# Editing a minibinder against an anti-sigma factor antagonist

The target is the anti-sigma factor antagonist from Amycolatopsis acidicola.

Target sequence: MSEFDEVRSLPVRATDLLRVRREDSASVVVLHFTGDIDLSTAGFLAEQLRLAEESAAPPASLVADLEGVGFLGSAGLMVLARQQEQCERRGIPFLIVGSSRAVVRSIEMAGLETVLRVVPTIQEALAV

Starting binder sequence: MEKFSESEEKRYFLFIAKNWFKNYKKASKNNEEIPDELIEEMARFLGLSKEEVEKLFKYLESL

Modelled complex:
């Protein structure tokens, strides 16, 4: 157990101010992000969301869990907004979990609280 | 995969910047100058230099 856990928790790489842990079920794909989402990491965010969307068989939903995110910049917000539009076009529910000041403030200050579906807990995201 | 056009990305960026700027002005309670600390926060948020943020705000005020 521990040896295989060590392999799964390999040290972060050069783009690794942002990490992800993926959890799949029959009805939802959850991506747990930890770190900062800025210009240097927005591409990683976008790539992980794209891969999860591609593997989400309808009627599955996609959840971006940002509880571990300490900074959410404009580049990340643009990625999230684009992902929301893409998921809407494909009929895939897309939800963001965030209750930290860093995440909630960035979304509210940007005026995106009516565009993004933000819920404060993973339990609420899974109930949708 | 779909991608945003360059004009759509610019429109999103300006929308985000306008809302942040508006909210900073409200928090300043009509203070004439935005504190340097908030300009630095905005610069980090937008991925711009402080000089670029100051120019952007002057542009937005002229609209």
């Amino acid at each position: 157990m521990s040896e295989f856990d060590e392999v799964r928790s390999l040290p972060v790489r050069a783009t690794d101010l942002l990490r992800v842990r993926r959890e799949d079920s029959a009805s939802v794909v959850v991506l747990h992000f930890t770190g900062d989402i800025d210009l240097s990491t927005a591409g990683f965010l976008a790539e992980q969301l794209r891969l999860a969307e591609e593997s989400a068989a309808p009627p599955a939903s996609l959840v971006a869990d940002l509880e571990g995110v300490g900074f959410l910049g404009s580049a990340g917000l643009m990625v999230l907004a684009r992902q929301q539009e893409q998921c809407e076009r494909r009929g895939i529910p897309f939800l963001i979990v965030g209750s930290s000041r860093a995440v909630v403030r960035s979304i509210e200050m940007a005026g995106l609280e009516t565009v993004l579906r933000v819920v404060p807990t993973i339990q609420e995201a899974l109930a949708v | 995969m779909e991608k945003f056009s360059e004009s759509e990305e610019k429109r999103y960026f300006l929308f985000i910047a306008k809302n942040w700027f508006k909210n900073y002005k409200k928090a300043s309670k009509n203070n004439e100058e935005i504190p340097d600390e908030l300009i630095e926060e905005m610069a980090r948020f937008l991925g711009l230099s402080k000089e670029e943020v100051e120019k952007l705000f002057k542009y937005l005020e002229s609209l």

Every structure and binding effect described here is computed, and none is measured.

## The first helix and the target's M78

Is F13→Y good or bad for binding? In the starting design, which serves as the first baseline, F13 sits on the binder's first helix and rests against the target's M78.

Bad, and the predicted loss is large. The candidate cannot be placed reliably on the target, so there are no new contacts to read. Tyrosine adds only a hydroxyl to the ring, which suggests that this spot has little tolerance for extra length or polarity.

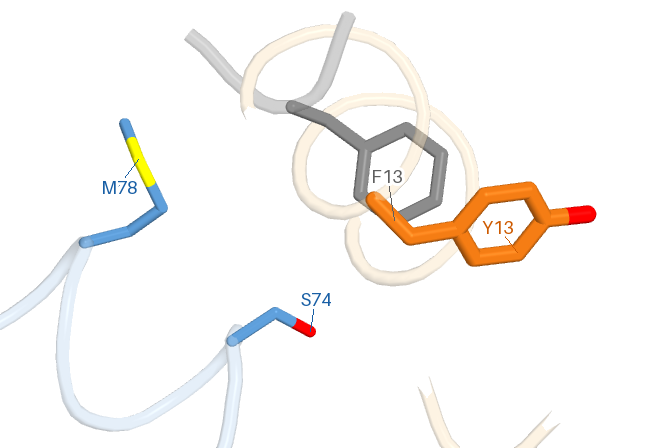
F13→Y beside the target's S74 and M78, with the old side chain in gray, the new one in orange and target residues in blue. In every panel, a dashed line is a polar contact in that particular model; the description keeps to bonds found in a majority of the models.

## Polar contacts along both helices

Would L46→H disrupt binding? L46, on the binder's second helix, only grazes the target's S74.

Yes, predicted binding is weaker, and no dependable bound structure emerges. Since the leucine makes so little contact, the cost may come from putting a polar ring where the binder needs nonpolar packing.

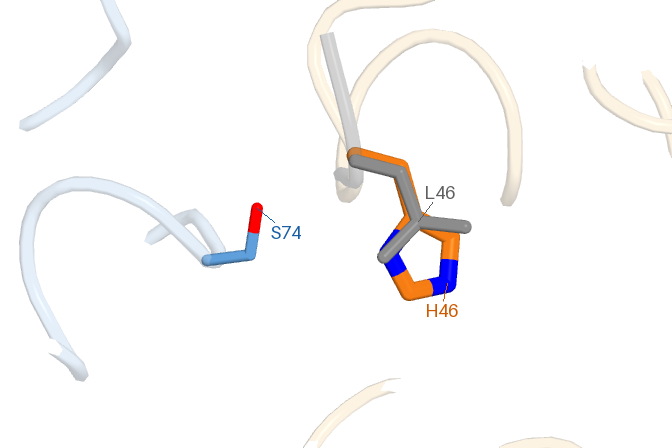
L46→H next to the target's S74.

Is N19→H + R44→I a neutral change as far as binding goes? The binder's N19, on the first helix, hydrogen-bonds to the backbone of the target's A110 and lies against A110 and G111. R44, on the second helix, forms a salt bridge with the target's D36 and leans on F71.

No, it is predicted to be very detrimental, and the binder's placement becomes uncertain. Losing both an amide and a charge pair could explain this, but the two effects cannot be separated.

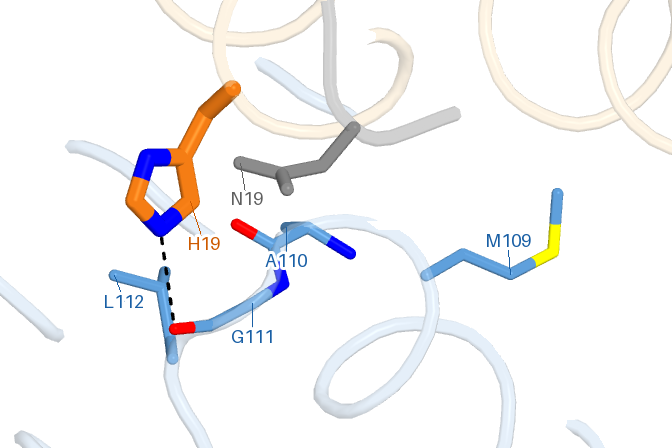
N19→H with the target's M109, A110, G111 and L112.

Is the interaction likely to be reinforced by E41→Q + R44→S? Both positions are on the binder's second helix, where E41 pairs with the target's R105, and R44 meets the target's D36 and F71.

No, it is expected to be badly undermined, with no convincing model of the complex. Glutamine and serine are polar but uncharged, so neither can form a salt bridge, and serine is probably too short to cover F71. Which loss matters more is not shown by this pair.

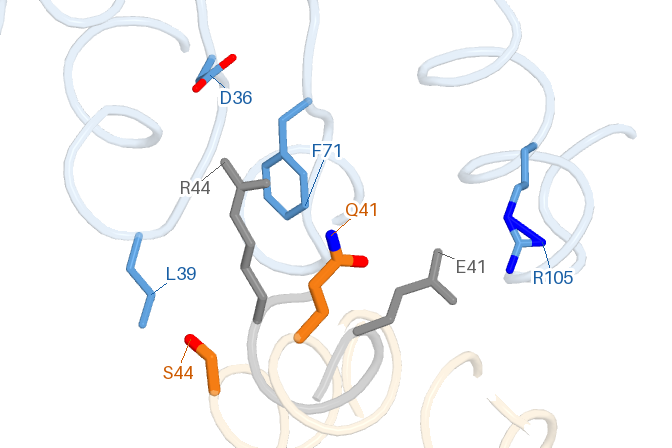
E41→Q + R44→S, laid onto the baseline's pose, with the target's D36, L39, F71 and R105.

Is the E41→M candidate worse at binding than the baseline? This time only the binder's salt-bridge partner for the target's R105 changes.

Yes, it is predicted to be worse. M41 finds no lasting contact. Elsewhere, the binder's E9, W20 and Y24 lose their packing against the target's M78, A110 and M109, respectively. Methionine may therefore alter how the first helix sits, and the missing charge need not be the cause.

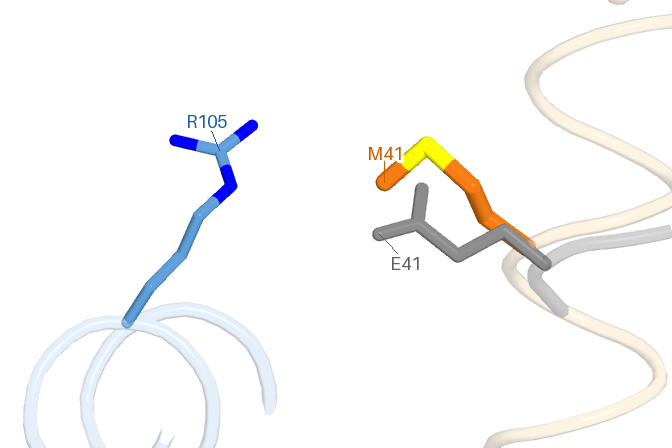
E41→M near the target's R105.

True or false: with F4→Y + N19→F, the binder no longer binds as well as the baseline? F4, in the binder's opening loop, lies against the target's R82 and E85, while the binder's N19 touches the target's A110 and G111 and hydrogen-bonds to the A110 backbone.

True, it is predicted to bind far less well, and its position on the target is unresolved. Phenylalanine cannot supply asparagine's side-chain hydrogen bond and may crowd the target's backbone, though the new hydroxyl at position 4 could also be responsible.

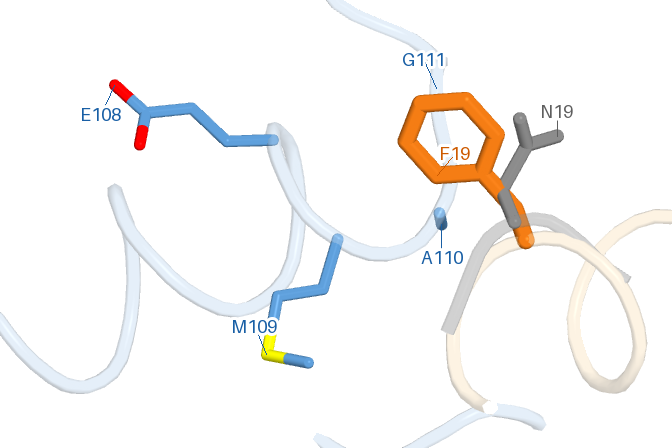
N19→F with the target's E108, M109, A110 and G111.

## The second helix and the binder's loops

Is L46→F + G47→D good or bad for binding? At the end of the binder's second helix, L46 brushes the target's S74, and G47 in the following loop scarcely reaches the target's L39.

Good, with a large predicted gain, and both edits enter the baseline. F46 now packs against S74, and D47 against L39. The far end of the interface rearranges too: the target's R82 gains hydrogen bonds from the backbone of the binder's E2 and K3, and trades its salt bridge with the binder's E9 for one with E8. The target's A110 loses its hydrogen bond from the binder's N19 and its packing with W20. The larger side chains plausibly fill out a loose edge, although neither edit can take the credit alone.

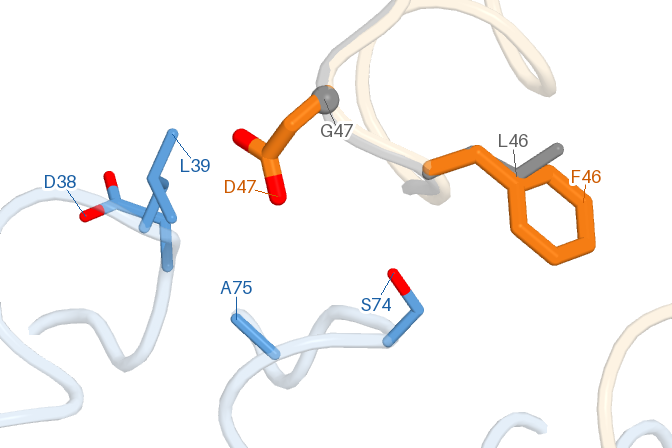
L46→F + G47→D with the target's D38, L39, S74 and A75.

Would D47→I disrupt binding? The aspartate in the binder's loop rests on the target's L39.

Yes, severely, according to the prediction. I47 still touches L39, so the contacts do not explain the drop. Aspartate, like glycine, suits tight turns, whereas a branched isoleucine may strain one. A hydrophobic neighbor on the target does not necessarily call for a hydrophobic partner.

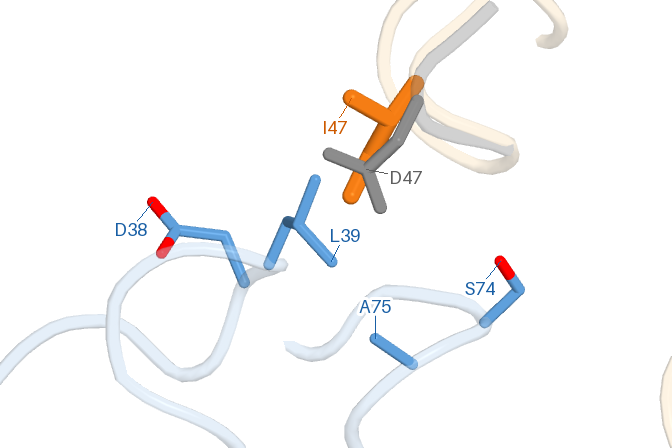
D47→I with the target's D38, L39, S74 and A75.

Is F13→S + F46→M neutral for binding? In this baseline the binder's F13 only skims the target's M78, and its F46 sits against the target's S74.

No, the computed effect is strongly detrimental. S13 and M46 keep much the same contacts, and the binder's N19 regains its hydrogen bond to the target's A110, but the binder's E2, K3 and E8 lose their bonds to the target's R82. One or both aromatic rings may support the binder's shape, and through it these distant contacts.

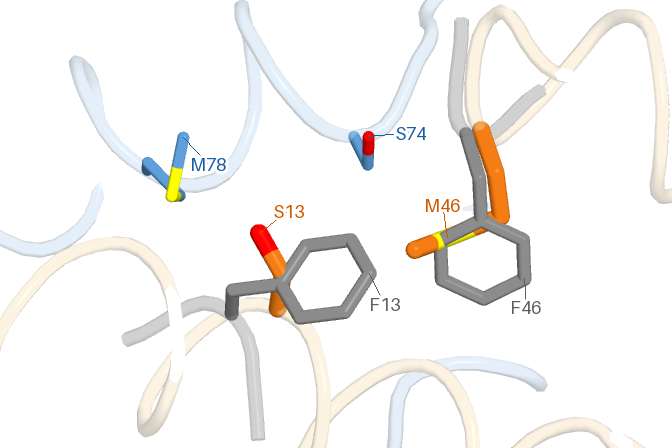
F13→S + F46→M beside the target's S74 and M78.

Is F4→E + R44→Y likely to reinforce the interaction? The binder's F4 now covers the target's M78, V79 and R82, and its R44 still engages the target's D36 and F71.

No, the interaction is predicted to be greatly weakened. E4 has no stable partner, and Y44 keeps the F71 contact without the salt bridge. The bonds from the binder's E2, K3 and E8 to the target's R82 vanish as well. A charge facing a largely greasy patch and a neutral ring facing an acid both look like poor matches, and either could drive the loss.

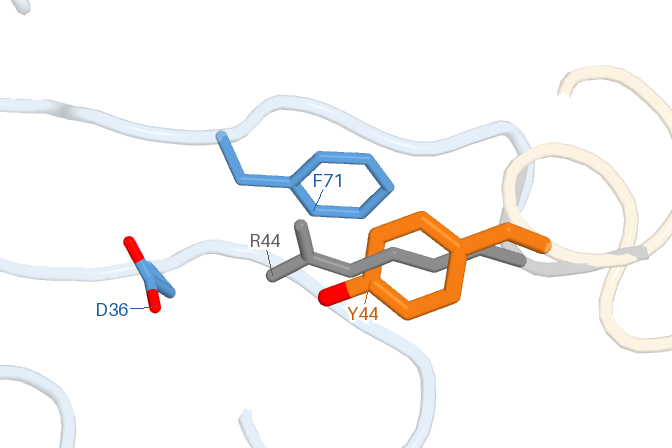
R44→Y with the target's D36 and F71.

Does the E41→A candidate bind worse than the baseline? The binder's E41 is still paired with the target's R105.

No, their predicted binding is comparable, and the baseline keeps E41. A41 makes no persistent contact with the target, so this salt bridge appears dispensable here, perhaps because water competes for exposed charges and alanine suits a helix. The earlier methionine result may reflect that side chain's bulk or the different baseline.

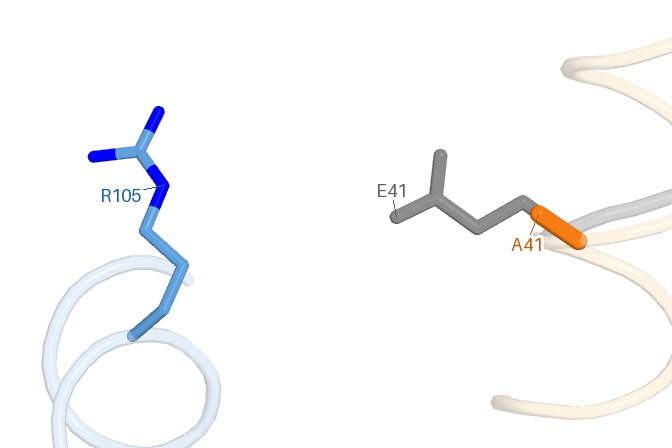
E41→A near the target's R105.

## The first helix along the target's M78, M109 and L112

True or false: I16→L + Y24→F leaves the binder weaker than the baseline? On its first helix, I16 nestles among the target's L77, M78, A110 and L112, while Y24 just reaches the target's M109.

True, modelled binding is weaker. L16 keeps A110 and L112 but exchanges L77 and M78 for the target's S74, and F24 settles against M109. The binder's N19 also gains a hydrogen bond to the A110 backbone, and its E41 packs against the target's R105. Isoleucine's branching may fit this hydrophobic patch better, though the edit at position 24 could contribute.

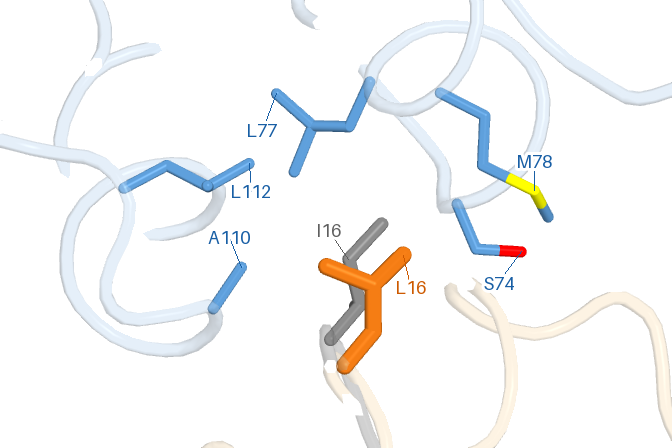
I16→L among the target's S74, L77, M78, A110 and L112.

Is F13→I + Y24→F good or bad for binding? The binder's F13 and Y24 make only glancing contact, with the target's M78 and M109 respectively.

Bad, by a wide predicted margin. Neither new residue holds a contact with the target. The binder's E2 and K3 lose their hydrogen bonds to the target's R82, and its Y12 leaves the target's A81. The edits are not separated here, but every replacement of F13 has accompanied a large loss, suggesting a structural role for that ring.

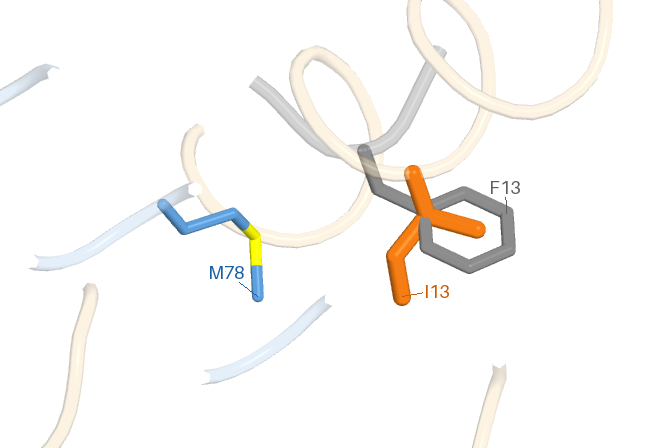
F13→I beside the target's M78.

Would F15→L + N23→K disrupt binding? The binder's F15 lies on the target's L112. Its N23 hydrogen-bonds to the backbone of the target's E108 and M109 and also rests against M109.

Yes, binding is predicted to suffer. L15 loses steady contact, and K23 touches E108 and M109 without the hydrogen bonds. New contacts from the binder's E2 and N19 to the target's Q86 and A110, respectively, do not compensate. Leucine may lack the ring's reach, and a long lysine may suit exposed backbone less well than a compact amide.

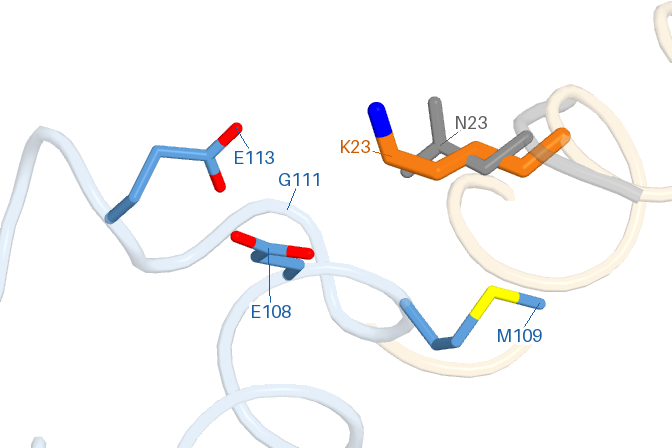
N23→K with the target's E108, M109, G111 and E113.

Is W20→Y a neutral change for binding? W20, on the binder's first helix, presses on the target's M109, and their backbones share a hydrogen bond.

No, it is predicted to be beneficial, and Y20 joins the baseline. Tyrosine keeps both interactions, so the contacts alone do not account for the gain. A smaller ring with a polar tip may sit more comfortably at a partly exposed site.

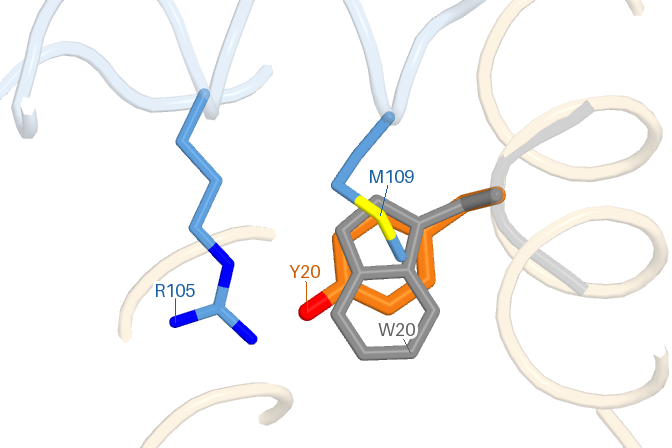
W20→Y with the target's R105 and M109.

Is the interaction likely to be reinforced by Y20→F? The binder's Y20 holds the target's M109 through packing and the backbone hydrogen bond.

No, it is expected to be undermined, so Y20 stays. F20 retains both contacts, but the binder's Y12 loses its packing with the target's R82, and its F13 and I16 lose theirs with the target's M78. Only the hydroxyl is removed, so that group may help seat the helix. Tryptophan's polar group, on a bulkier ring, apparently does not serve as well as tyrosine's.

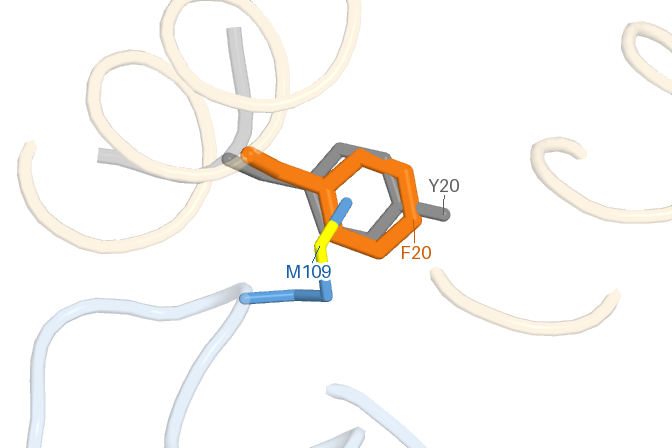
Y20→F beside the target's M109.

## The whole interface

Which design comes out best? It carries W20→Y + L46→F + G47→D, is predicted to bind far better than the starting design, and has a confidently modelled interface.

Final binder sequence: MEKFSESEEKRYFLFIAKNYFKNYKKASKNNEEIPDELIEEMARFFDLSKEEVEKLFKYLESL

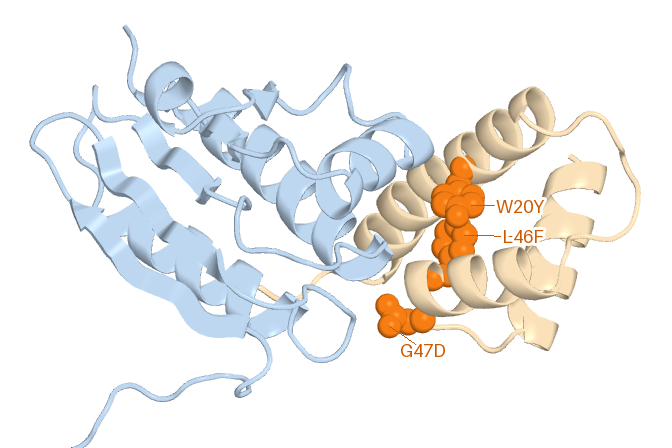
The final complex, with the target in pale blue, the binder in pale orange and the side chains that differ from the start as orange spheres.

What does this target want from a binder? The predictions favor a first helix with a hydrophobic face: I16 among the target's L77, M78, A110 and L112, flanked by phenylalanines at 13 and 15. The binder's Y12 adds packing and a hydrogen bond to the target's E85, and its F4 rests on the target's R82. Around the target's E108 to G111, they favor tyrosine at binder position 20 and, on evidence from paired edits only, asparagines at 19 and 23.

On the second helix, the favored design has R44 against the target's D36 and F71, and the unedited F45 across the target's G73, S74, L77 and S106. The binder's F46 meets S74, and its D47 both touches the target's L39 and hydrogen-bonds to that residue's backbone. Position 41 accepts glutamate or alanine.

The predictions argue against tyrosine at 13, phenylalanine at 20, methionine at 41, histidine at 46 and isoleucine at 47. They also counsel caution in replacing the binder's F4, F13 or R44, since every candidate that does so is predicted to bind far worse.